The starting design is an antibody Fv that sits against a largely helical face of its target, a DUF86 domain-containing protein from Eubacteriales.

Target sequence: MDEKLAFQIRQISKYYERLKGIAQTSREDYVNNSILQGATERYLQLCIESCINVGNRLISMLQVDQQFEAPKTYADVFRELEKHRITQDLEPAMIEIAKFRNRLVHVYWDISPEVVYNIIHNNLEDINRYLKQIALYVTDNNL

Starting design: VH: QITLKESGPTLVKPTQTLTLTCTFSGFSLDTIFTAVSWIRQPPGKALEWLASIIYLLGNFYNPSLKSRLTVTKDTSKNQVVLTMTNMDPVDTATYYCARDFTGTFDYWGQGTLVTVSS VL: DIQMTQSPSSLSTSVGDRVTITCRASQDISDNLAWYQQKPGKAPKLLIYDADILQSGVASRFSGSGSGTDFTFTISSLQPEDVATYFCQQDYGNRWTFGQGTKLEIK

Folding the sequences together gives this model.
């Protein structure tokens, strides 16, 4: 497997597992723990960035054999992956996650702990599905 | 209860091929974040990573040794096999298998000392 | 490859003392660093991962800090059972490397 691709896939797995661990925390305990909130936001940002980086790396590697439109936004990465059937039934969910990552980076002081808590309970499975689909594609195509 | 155990020969002659088996229990190689890795430690020296086998991602090898290393798995037996060719006295070390959880080695086998001498 | 350099190579101190060991990476590895304890004739034991997170079942006197290239491992109050060799390990890439170790002894 391509070394940079494998690194990014492992980074997704790492932060996904950390976020799953935090999701075992009660809503009350999470909302009252600013250090845990900070860690969760950092792990979520890094996890989503790794998802985008994997997508960009795949598009770059496959562009010789397939006609990709160059992504101009993070959302475009996920559109191109699904258009080319690298992922399935994930585009709307991954686009929403990318939009949320933009808020974490640019307007993080406005992020409610309740919103972040809901994301780690409702959206981690979409990241896990993305991870599995990418890993299977890479393996099946000897990348 | 997660356990790993190394098995194989403890004495090998120079130029021979070493084959070590890691038998593990309490986990499966069925997630990308879980791997089995081989690490060695020459007497009195630092740990050296040799190889990893990661579910769906494949095999990774220490570049300085990769021409000599092969790692394979039998998931039905919970076994990982390390093969190292052309053994030399400098390869004398304790050989460990370990569970790799997201890049760190949280469970280790007891290790097996492999001596390479004529 | 990412080189990990530990300091000091050996350390002798008294029970109850604070122990500090450092590890330096040859490039920025963010917080992708682990610390291990190894007693003679035994396999290493994971103590700390992600630079500062204590592994389950590890005593609270052990701690870690740092990010980027400079990392610190601390034993707040040395106990007799802490006599061991301590190693750092980077997990940033797919090529795991270890520090050369710090041998800790009691005076």
């Amino acid at each position: 497997m391509d070394e940079k691709l494998a690194f990014q896939i492992r980074q997704i797995s790492k932060y996904y597992e950390r976020l799953k661990g935090i999701a075992q925390t009660s809503r009350e305990d999470y909302v009252n723990n600013s250090i845990l909130q900070g860690a969760t936001e950092r792990y979520l940002q890094l996890c989503i960035e790794s998802c985008i980086n994997v997508g960009n790396r795949l598009i770059s590697m496959l562009q010789v054999d397939q006609q990709f439109e160059a992504p101009k936004t993070y959302a475009d990465v996920f559109r191109e992956l699904e258009k080319h059937r690298i992922t399935q039934d994930l585009e709307p969910a991954m686009i929403e996650i990318a939009k949320f990552r933009n808020r974490l980076v640019h307007v993080y002081w406005d992020i409610s702990p309740e919103v972040v808590y809901n994301i780690i309970h409702n959206n981690l499975e979409d990241i896990n599905r993305y991870l599995k689909q990418i890993a299977l594609y890479v393996t099946d195509n000897n990348l | 209860q997660i356990t790993l155990k190394e098995s194989g020969p403890t004495l090998v002659k120079p130029t021979q091929t070493l084959t070590l088996t890691c038998t593990f229990s309490g986990f499966s190689l069925d997630t990308i974040f879980t791997a089995v890795s081989w690490i060695r430690q020459p007497p009195g020296k630092a740990l050296e990573w040799l190889a990893s086998i990661i579910y769906l991602l494949g095999n990774f090898y220490n570049p300085s040794l990769k021409s000599r290393l092969t790692v394979t798995k039998d998931t039905s037996k919970n076994q990982v096999v390390l093969t190292m060719t052309n053994m030399d006295p400098v390869d004398t070390a304790t050989y460990y298998c370990a569970r790799d959880f997201t890049g760190t080695f949280d469970y280790w086998g007891q290790g097996t000392l492999v001596t390479v001498s004529s | 490859d990412i080189q990990m350099t530990q300091s000091p190579s050996s350390l002798s101190t008294s029970v109850g003392d604070r122990v500090t060991i450092t590890c330096r990476a040859s490039q920025d590895i963010s917080d992708n660093l682990a610390w291990y304890q190894q007693k003679p004739g035994k396999a290493p034991k994971l103590l700390i991962y992600d630079a500062d997170i204590l592994q389950s079942g590890v005593a609270s006197r052990f701690s870690g800090s740092g990010s980027g290239t400079d990392f610190t491992f601390t034993i707040s109050s040395l106990q007799p059972e802490d006599v061991a060799t301590y190693f750092c390990q980077q997990d940033y890439g797919n090529r795991w490397t270890f520090g050369q170790g710090t041998k800790l002894e009691i005076k």

Residues are numbered sequentially along each chain, not by an antibody convention. Every structure and change in binding described here is predicted, and none is measured.

The heavy chain supplies mostly nonpolar contacts, with heavy-chain I32 and L57 both lying against target I9. Salt bridges join heavy-chain D100 to target R10, light-chain D50 to target K14 and R18, and light-chain R95 to target E3. Each trial is compared with the baseline, the best design up to that point.

The first trial, light-chain N32Q, lengthens an amide side chain that hydrogen-bonds to target K14. Predicted affinity falls. The variant cannot be placed on the target with confidence, so its contacts offer no explanation.

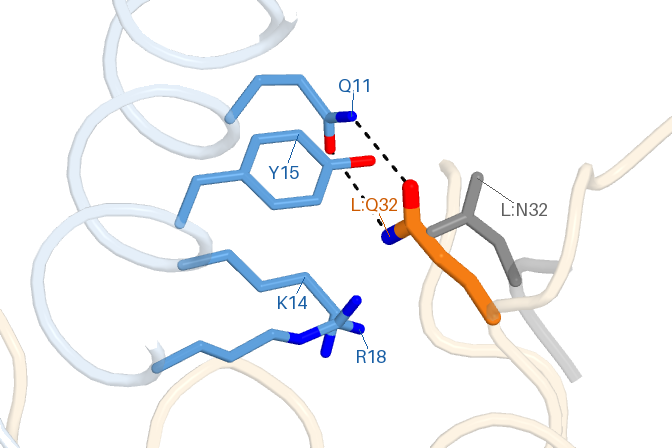
Light-chain N32Q near target Q11, K14, Y15 and R18, with the old side chain gray, the new one orange and target residues blue. Dashes in these pictures mark polar contacts in a single prediction; the text goes by what most predictions agree on, which may be fewer bonds.

Heavy-chain F33A removes an aromatic ring that rests against target E17. Predicted affinity rises sharply, and the substitution enters the baseline. Alanine still touches E17, its backbone hydrogen-bonds to target S13, and heavy-chain I32 now meets S13 too. The smaller side chain probably lets the loop settle closer to the helix.

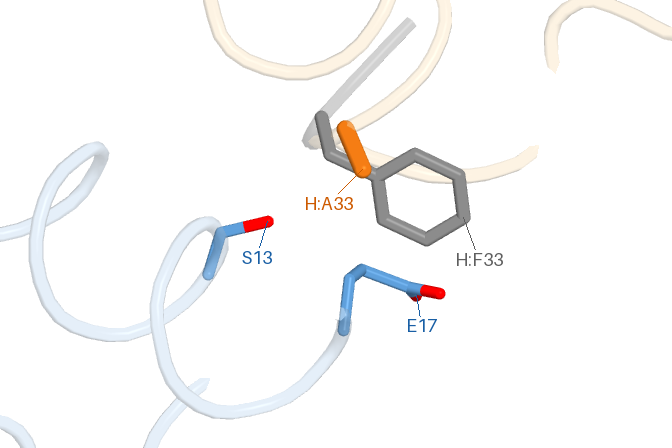
Heavy-chain F33A beside target S13 and E17.

Heavy-chain I32V trims one carbon from a side chain touching target S13 and L131. Predicted binding is essentially unchanged, and isoleucine stays. Valine keeps S13 and trades L131 for packing and a backbone hydrogen bond with target R10, while light-chain G93 and N94 lose their bonds to that arginine. The gains and losses may cancel.

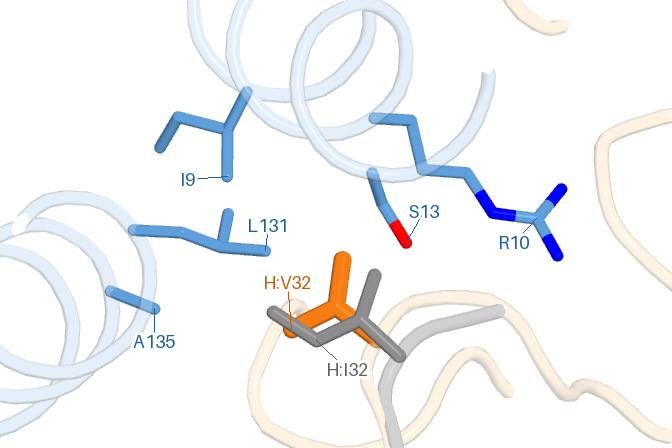
Heavy-chain I32V among target I9, R10, S13, L131 and A135.

Light-chain N32H puts a ring in place of the amide bonded to target K14. The substitution is computed to be favorable and is carried forward. Histidine gives up the hydrogen bond and lies against target F7, while several heavy-chain contacts shift. A compact aromatic ring may suit the neighboring phenylalanine better than either asparagine or glutamine does.

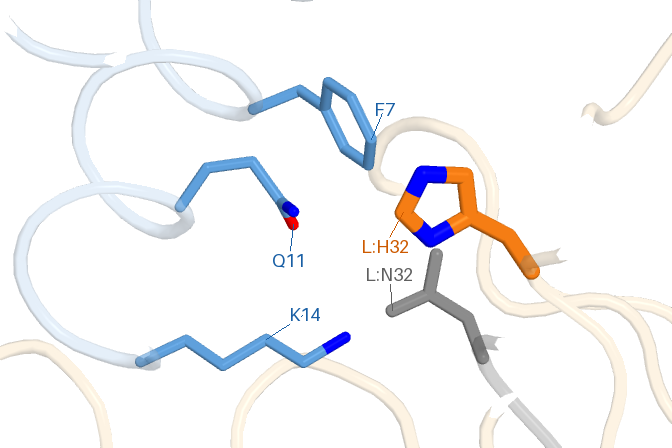
Light-chain N32H with target F7, Q11 and K14.

Heavy-chain L56H replaces a leucine that touches target A135 and bonds through its backbone to target T139. This is predicted to impair binding, so leucine remains. Histidine contacts target A135 and L136 and hydrogen-bonds to the backbone of the latter, but the T139 bond disappears. A polar ring may be a poorer match for this mostly nonpolar patch.

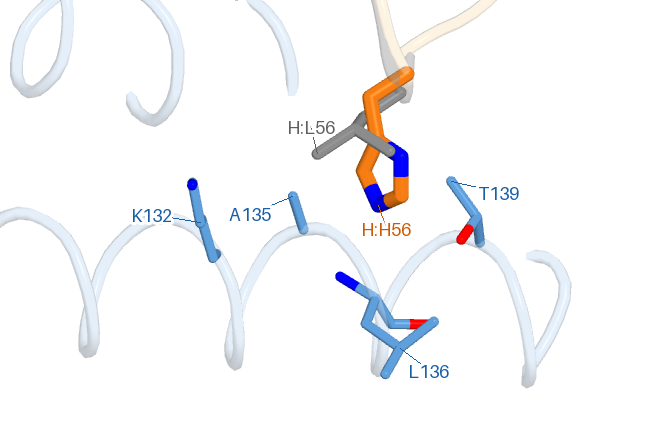
Heavy-chain L56H near target K132, A135, L136 and T139.

In heavy-chain T31Y, a threonine resting on target E17 gives way to a much larger residue. The substitution is expected to hurt and is set aside. Tyrosine adds a hydrogen bond to E17, but adjacent heavy-chain I32 loses its hold on target R10 and S13. Accommodating the ring seems to cost the loop more than the new bond returns.

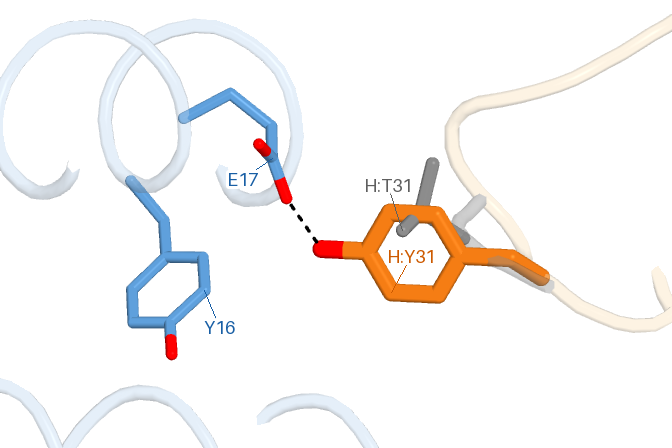
Heavy-chain T31Y beside target Y16 and E17.

Heavy-chain I54W enlarges a side chain that leans on target R10. Predicted affinity rises, and tryptophan joins the baseline. It meets the same arginine, plausibly offering a broader surface and an electron-rich ring suited to a positive charge. Elsewhere, light-chain D31 and D50 gain bonds to target R42 while heavy-chain T31 and I32 lose contacts, so the benefit may not be wholly local.

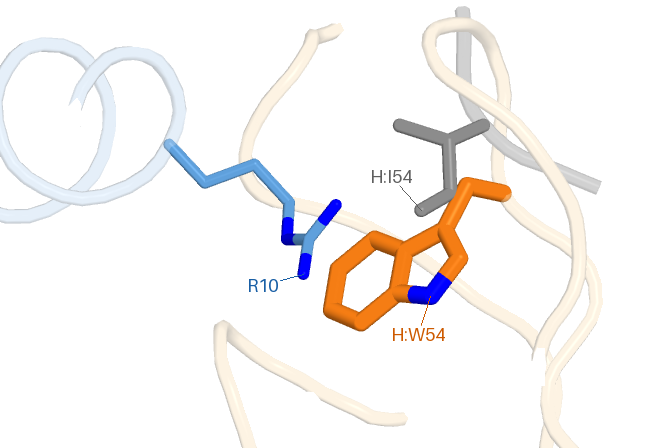
Heavy-chain I54W next to target R10.

Light-chain D50S removes the charge from a residue that forms salt bridges with target K14 and R18, packs and hydrogen-bonds with target Y43, and bonds through its backbone to target R42. The result is computed to be unfavorable, and aspartate stays. Serine makes only a hydrogen bond to R18, and light-chain D52 loses its salt bridge to R42. This basic cluster appears to need a negative partner.

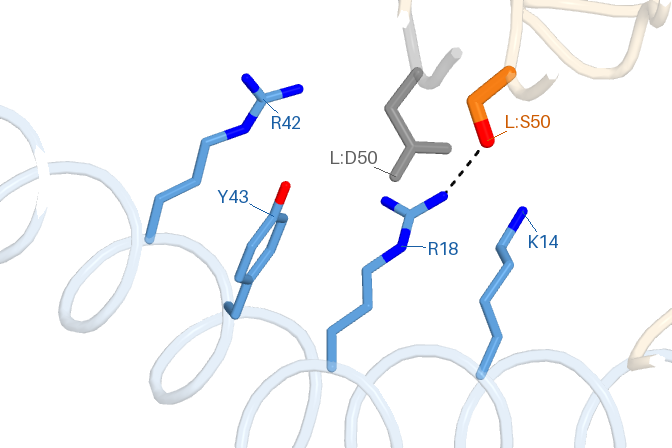
Light-chain D50S among target K14, R18, R42 and Y43.

Heavy-chain A33R places a long, charged side chain where alanine nestles against target S13 and bonds to it through the backbone. Predicted affinity falls steeply, leaving the baseline as it was. Arginine reaches target Y16, forms a salt bridge with target E17 and hydrogen-bonds to target N128. However, the S13 bond is gone, and heavy-chain I32 leaves target R10 and S13. As with phenylalanine here, bulk probably prevents a close approach.

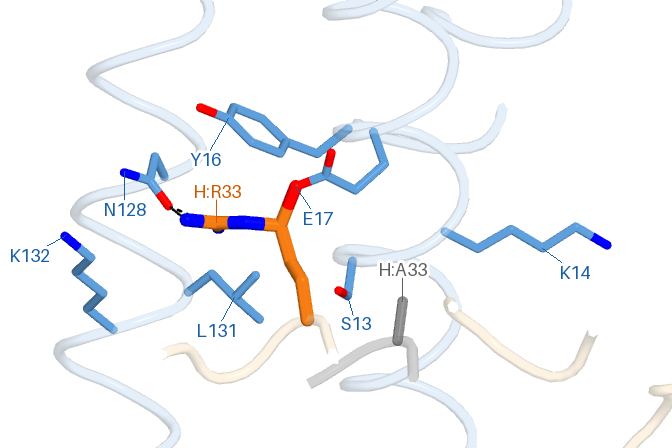
Heavy-chain A33R with nearby target residues, including S13, Y16, E17 and N128.

Heavy-chain L57P exchanges a leucine lying against target M1 and I9 for proline. It is predicted to impair binding and is not kept. Proline touches target T139 instead of either partner. The lost nonpolar packing is a likely cause, and the constrained backbone may also reshape the loop.

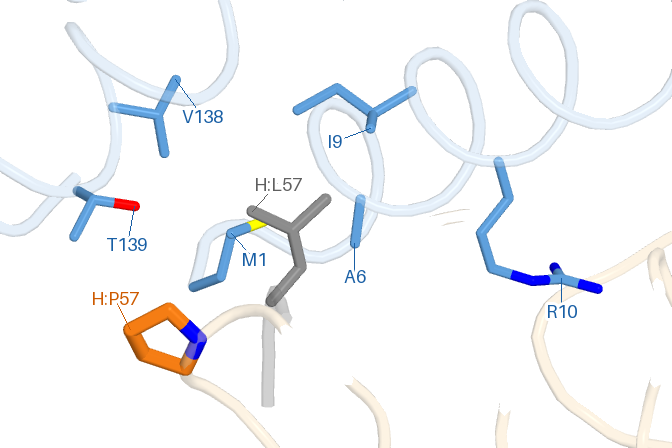
Heavy-chain L57P with surrounding target residues, including M1, I9 and T139.

Light-chain N94W replaces an asparagine that hydrogen-bonds to target R10 and to the backbone of target E3. Predicted affinity falls, so asparagine is retained. Tryptophan preserves the E3 bond and spreads over target E3, A6, F7 and R10, but no longer hydrogen-bonds to the arginine. The wider contact may not repay that loss and the disturbed packing of heavy-chain I32 and F101.

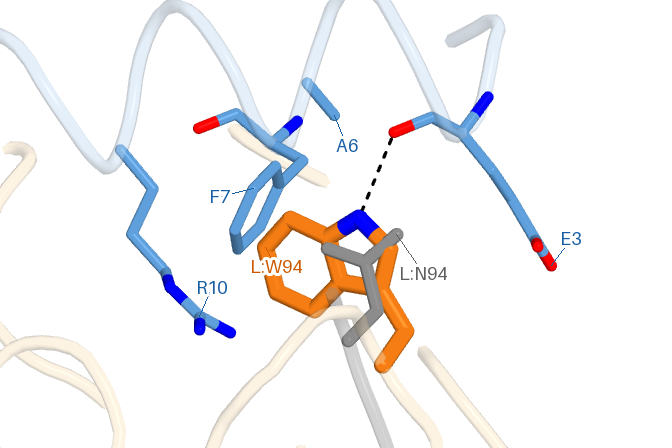
Light-chain N94W beside target E3, A6, F7 and R10.

Light-chain I53R introduces a positive charge at a position that only grazes target A39, R42 and Y43. The computed effect is neutral, and the baseline stands. Arginine rests on A39, while light-chain D50 loses its backbone bond to R42. The position may be peripheral enough for the charge to stay in solvent.

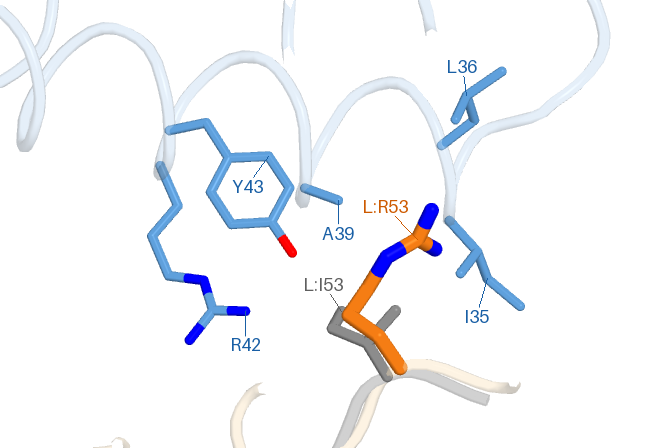
Light-chain I53R near target I35, L36, A39, R42 and Y43.

Light-chain I53M swaps the same loosely engaged isoleucine for a flexible nonpolar residue. Predicted affinity holds about level, and the substitution is not adopted. Methionine also settles on target A39, while heavy-chain T102 loses contact with target R10. Such tolerance of different side chains suggests that this position contributes little.

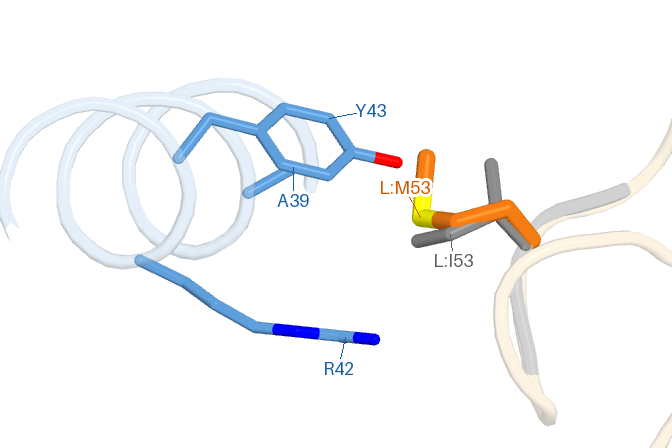
Light-chain I53M with target A39, R42 and Y43.

Heavy-chain I32L moves the branch point of a side chain that now touches target R10, S13 and L131. This substitution is expected to hurt, and isoleucine stays. Leucine keeps L131 and reaches target K132 but leaves R10 and S13, and heavy-chain A33 loses its backbone bond to S13. Because the two side chains are isomers, shape is the likely cause.

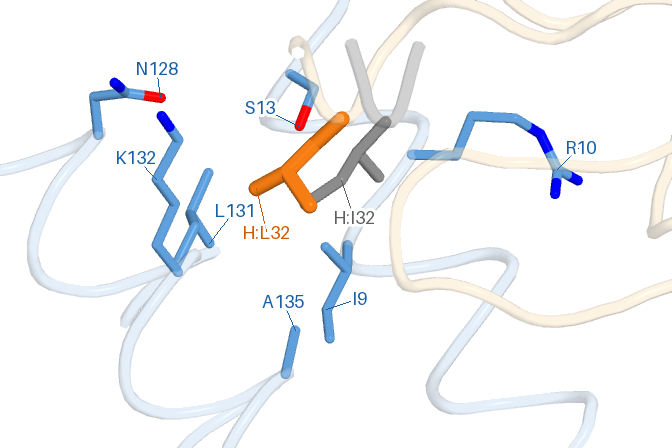
Heavy-chain I32L with nearby target residues, including R10, S13, L131 and K132.

Heavy-chain I32H sets a polar ring into the same space between target R10, S13 and L131. It is computed to be unfavorable and is dropped. Histidine lies against target I9, L131 and A135, losing R10 and S13. Isoleucine and valine both keep those partners, which suggests that branching next to the backbone fits this site.

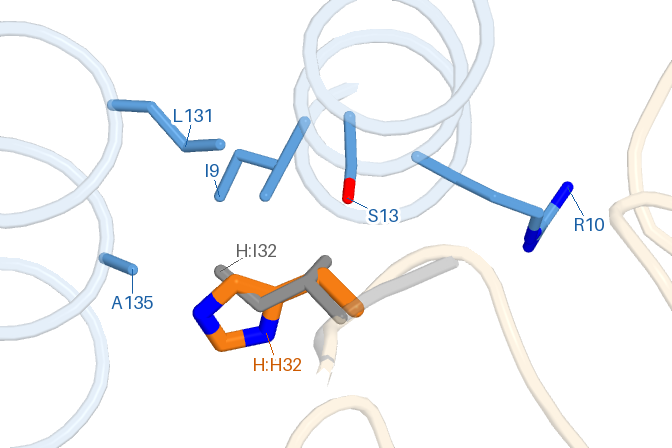
Heavy-chain I32H among target I9, R10, S13, L131 and A135.

Light-chain D91L substitutes a nonpolar residue for an aspartate that just brushes target F7. Predicted binding hardly changes, and aspartate remains. Leucine makes only glancing contact with target F7 and K14. Light-chain H32 gains contact with F7 as light-chain D50 loses its salt bridge to target R18, changes that may offset each other.

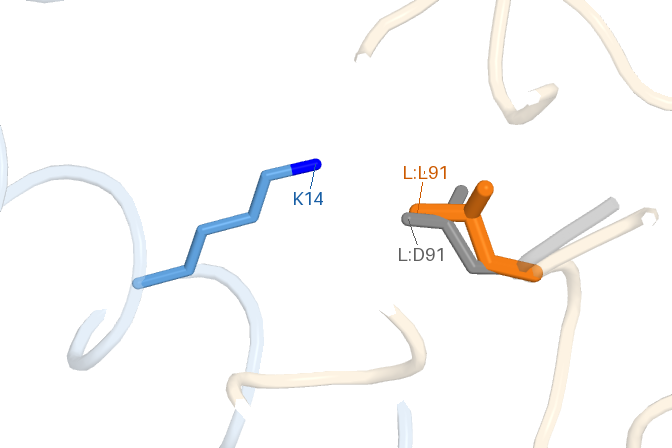
Light-chain D91L beside target K14.

The best design of the series carries heavy-chain F33A and I54W together with light-chain N32H, and its predicted binding is far better than that of the start.

Final design: VH: QITLKESGPTLVKPTQTLTLTCTFSGFSLDTIATAVSWIRQPPGKALEWLASIWYLLGNFYNPSLKSRLTVTKDTSKNQVVLTMTNMDPVDTATYYCARDFTGTFDYWGQGTLVTVSS VL: DIQMTQSPSSLSTSVGDRVTITCRASQDISDHLAWYQQKPGKAPKLLIYDADILQSGVASRFSGSGSGTDFTFTISSLQPEDVATYFCQQDYGNRWTFGQGTKLEIK

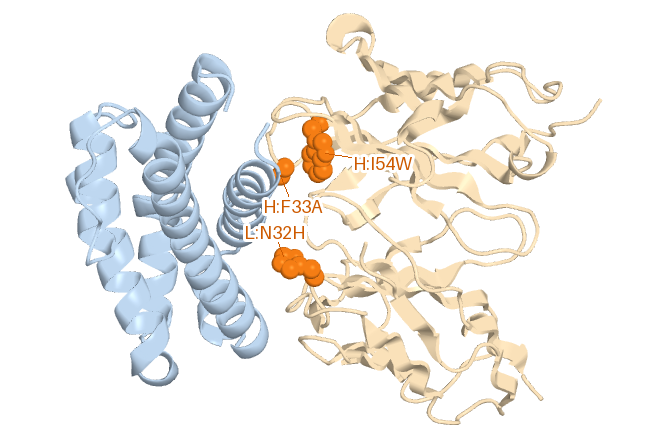
The whole final complex, with the target pale blue, the binder pale orange and the side chains that differ from the start shown as orange spheres.

Against this target, the predictions favor a binder that lies close along the helix bearing R10, S13 and K14. That calls for a small residue at heavy-chain 33, isoleucine or valine at heavy-chain 32, and a broad aromatic ring at heavy-chain 54 against target R10. Leucine is preferred to the alternatives tried at heavy-chain 56 and 57. Histidine is preferred at light-chain 32, although its contact with target F7 does not persist in the final model.

That model, a confident prediction, also places heavy-chain F101 and T102 against target K14 and light-chain Y92 against target F7. Acidic light-chain residues 31, 50 and 52 meet the basic patch of target K14, R18 and R42, with the case for a negative charge clearest at light-chain 50. Light-chain N94 and R95 provide polar partners for target E3, while light-chain 53 and 91 tolerate change. The predictions disfavor bulk at heavy-chain 31 and 33 and light-chain 94, where added contacts come at the expense of the close fit around target R10 or S13.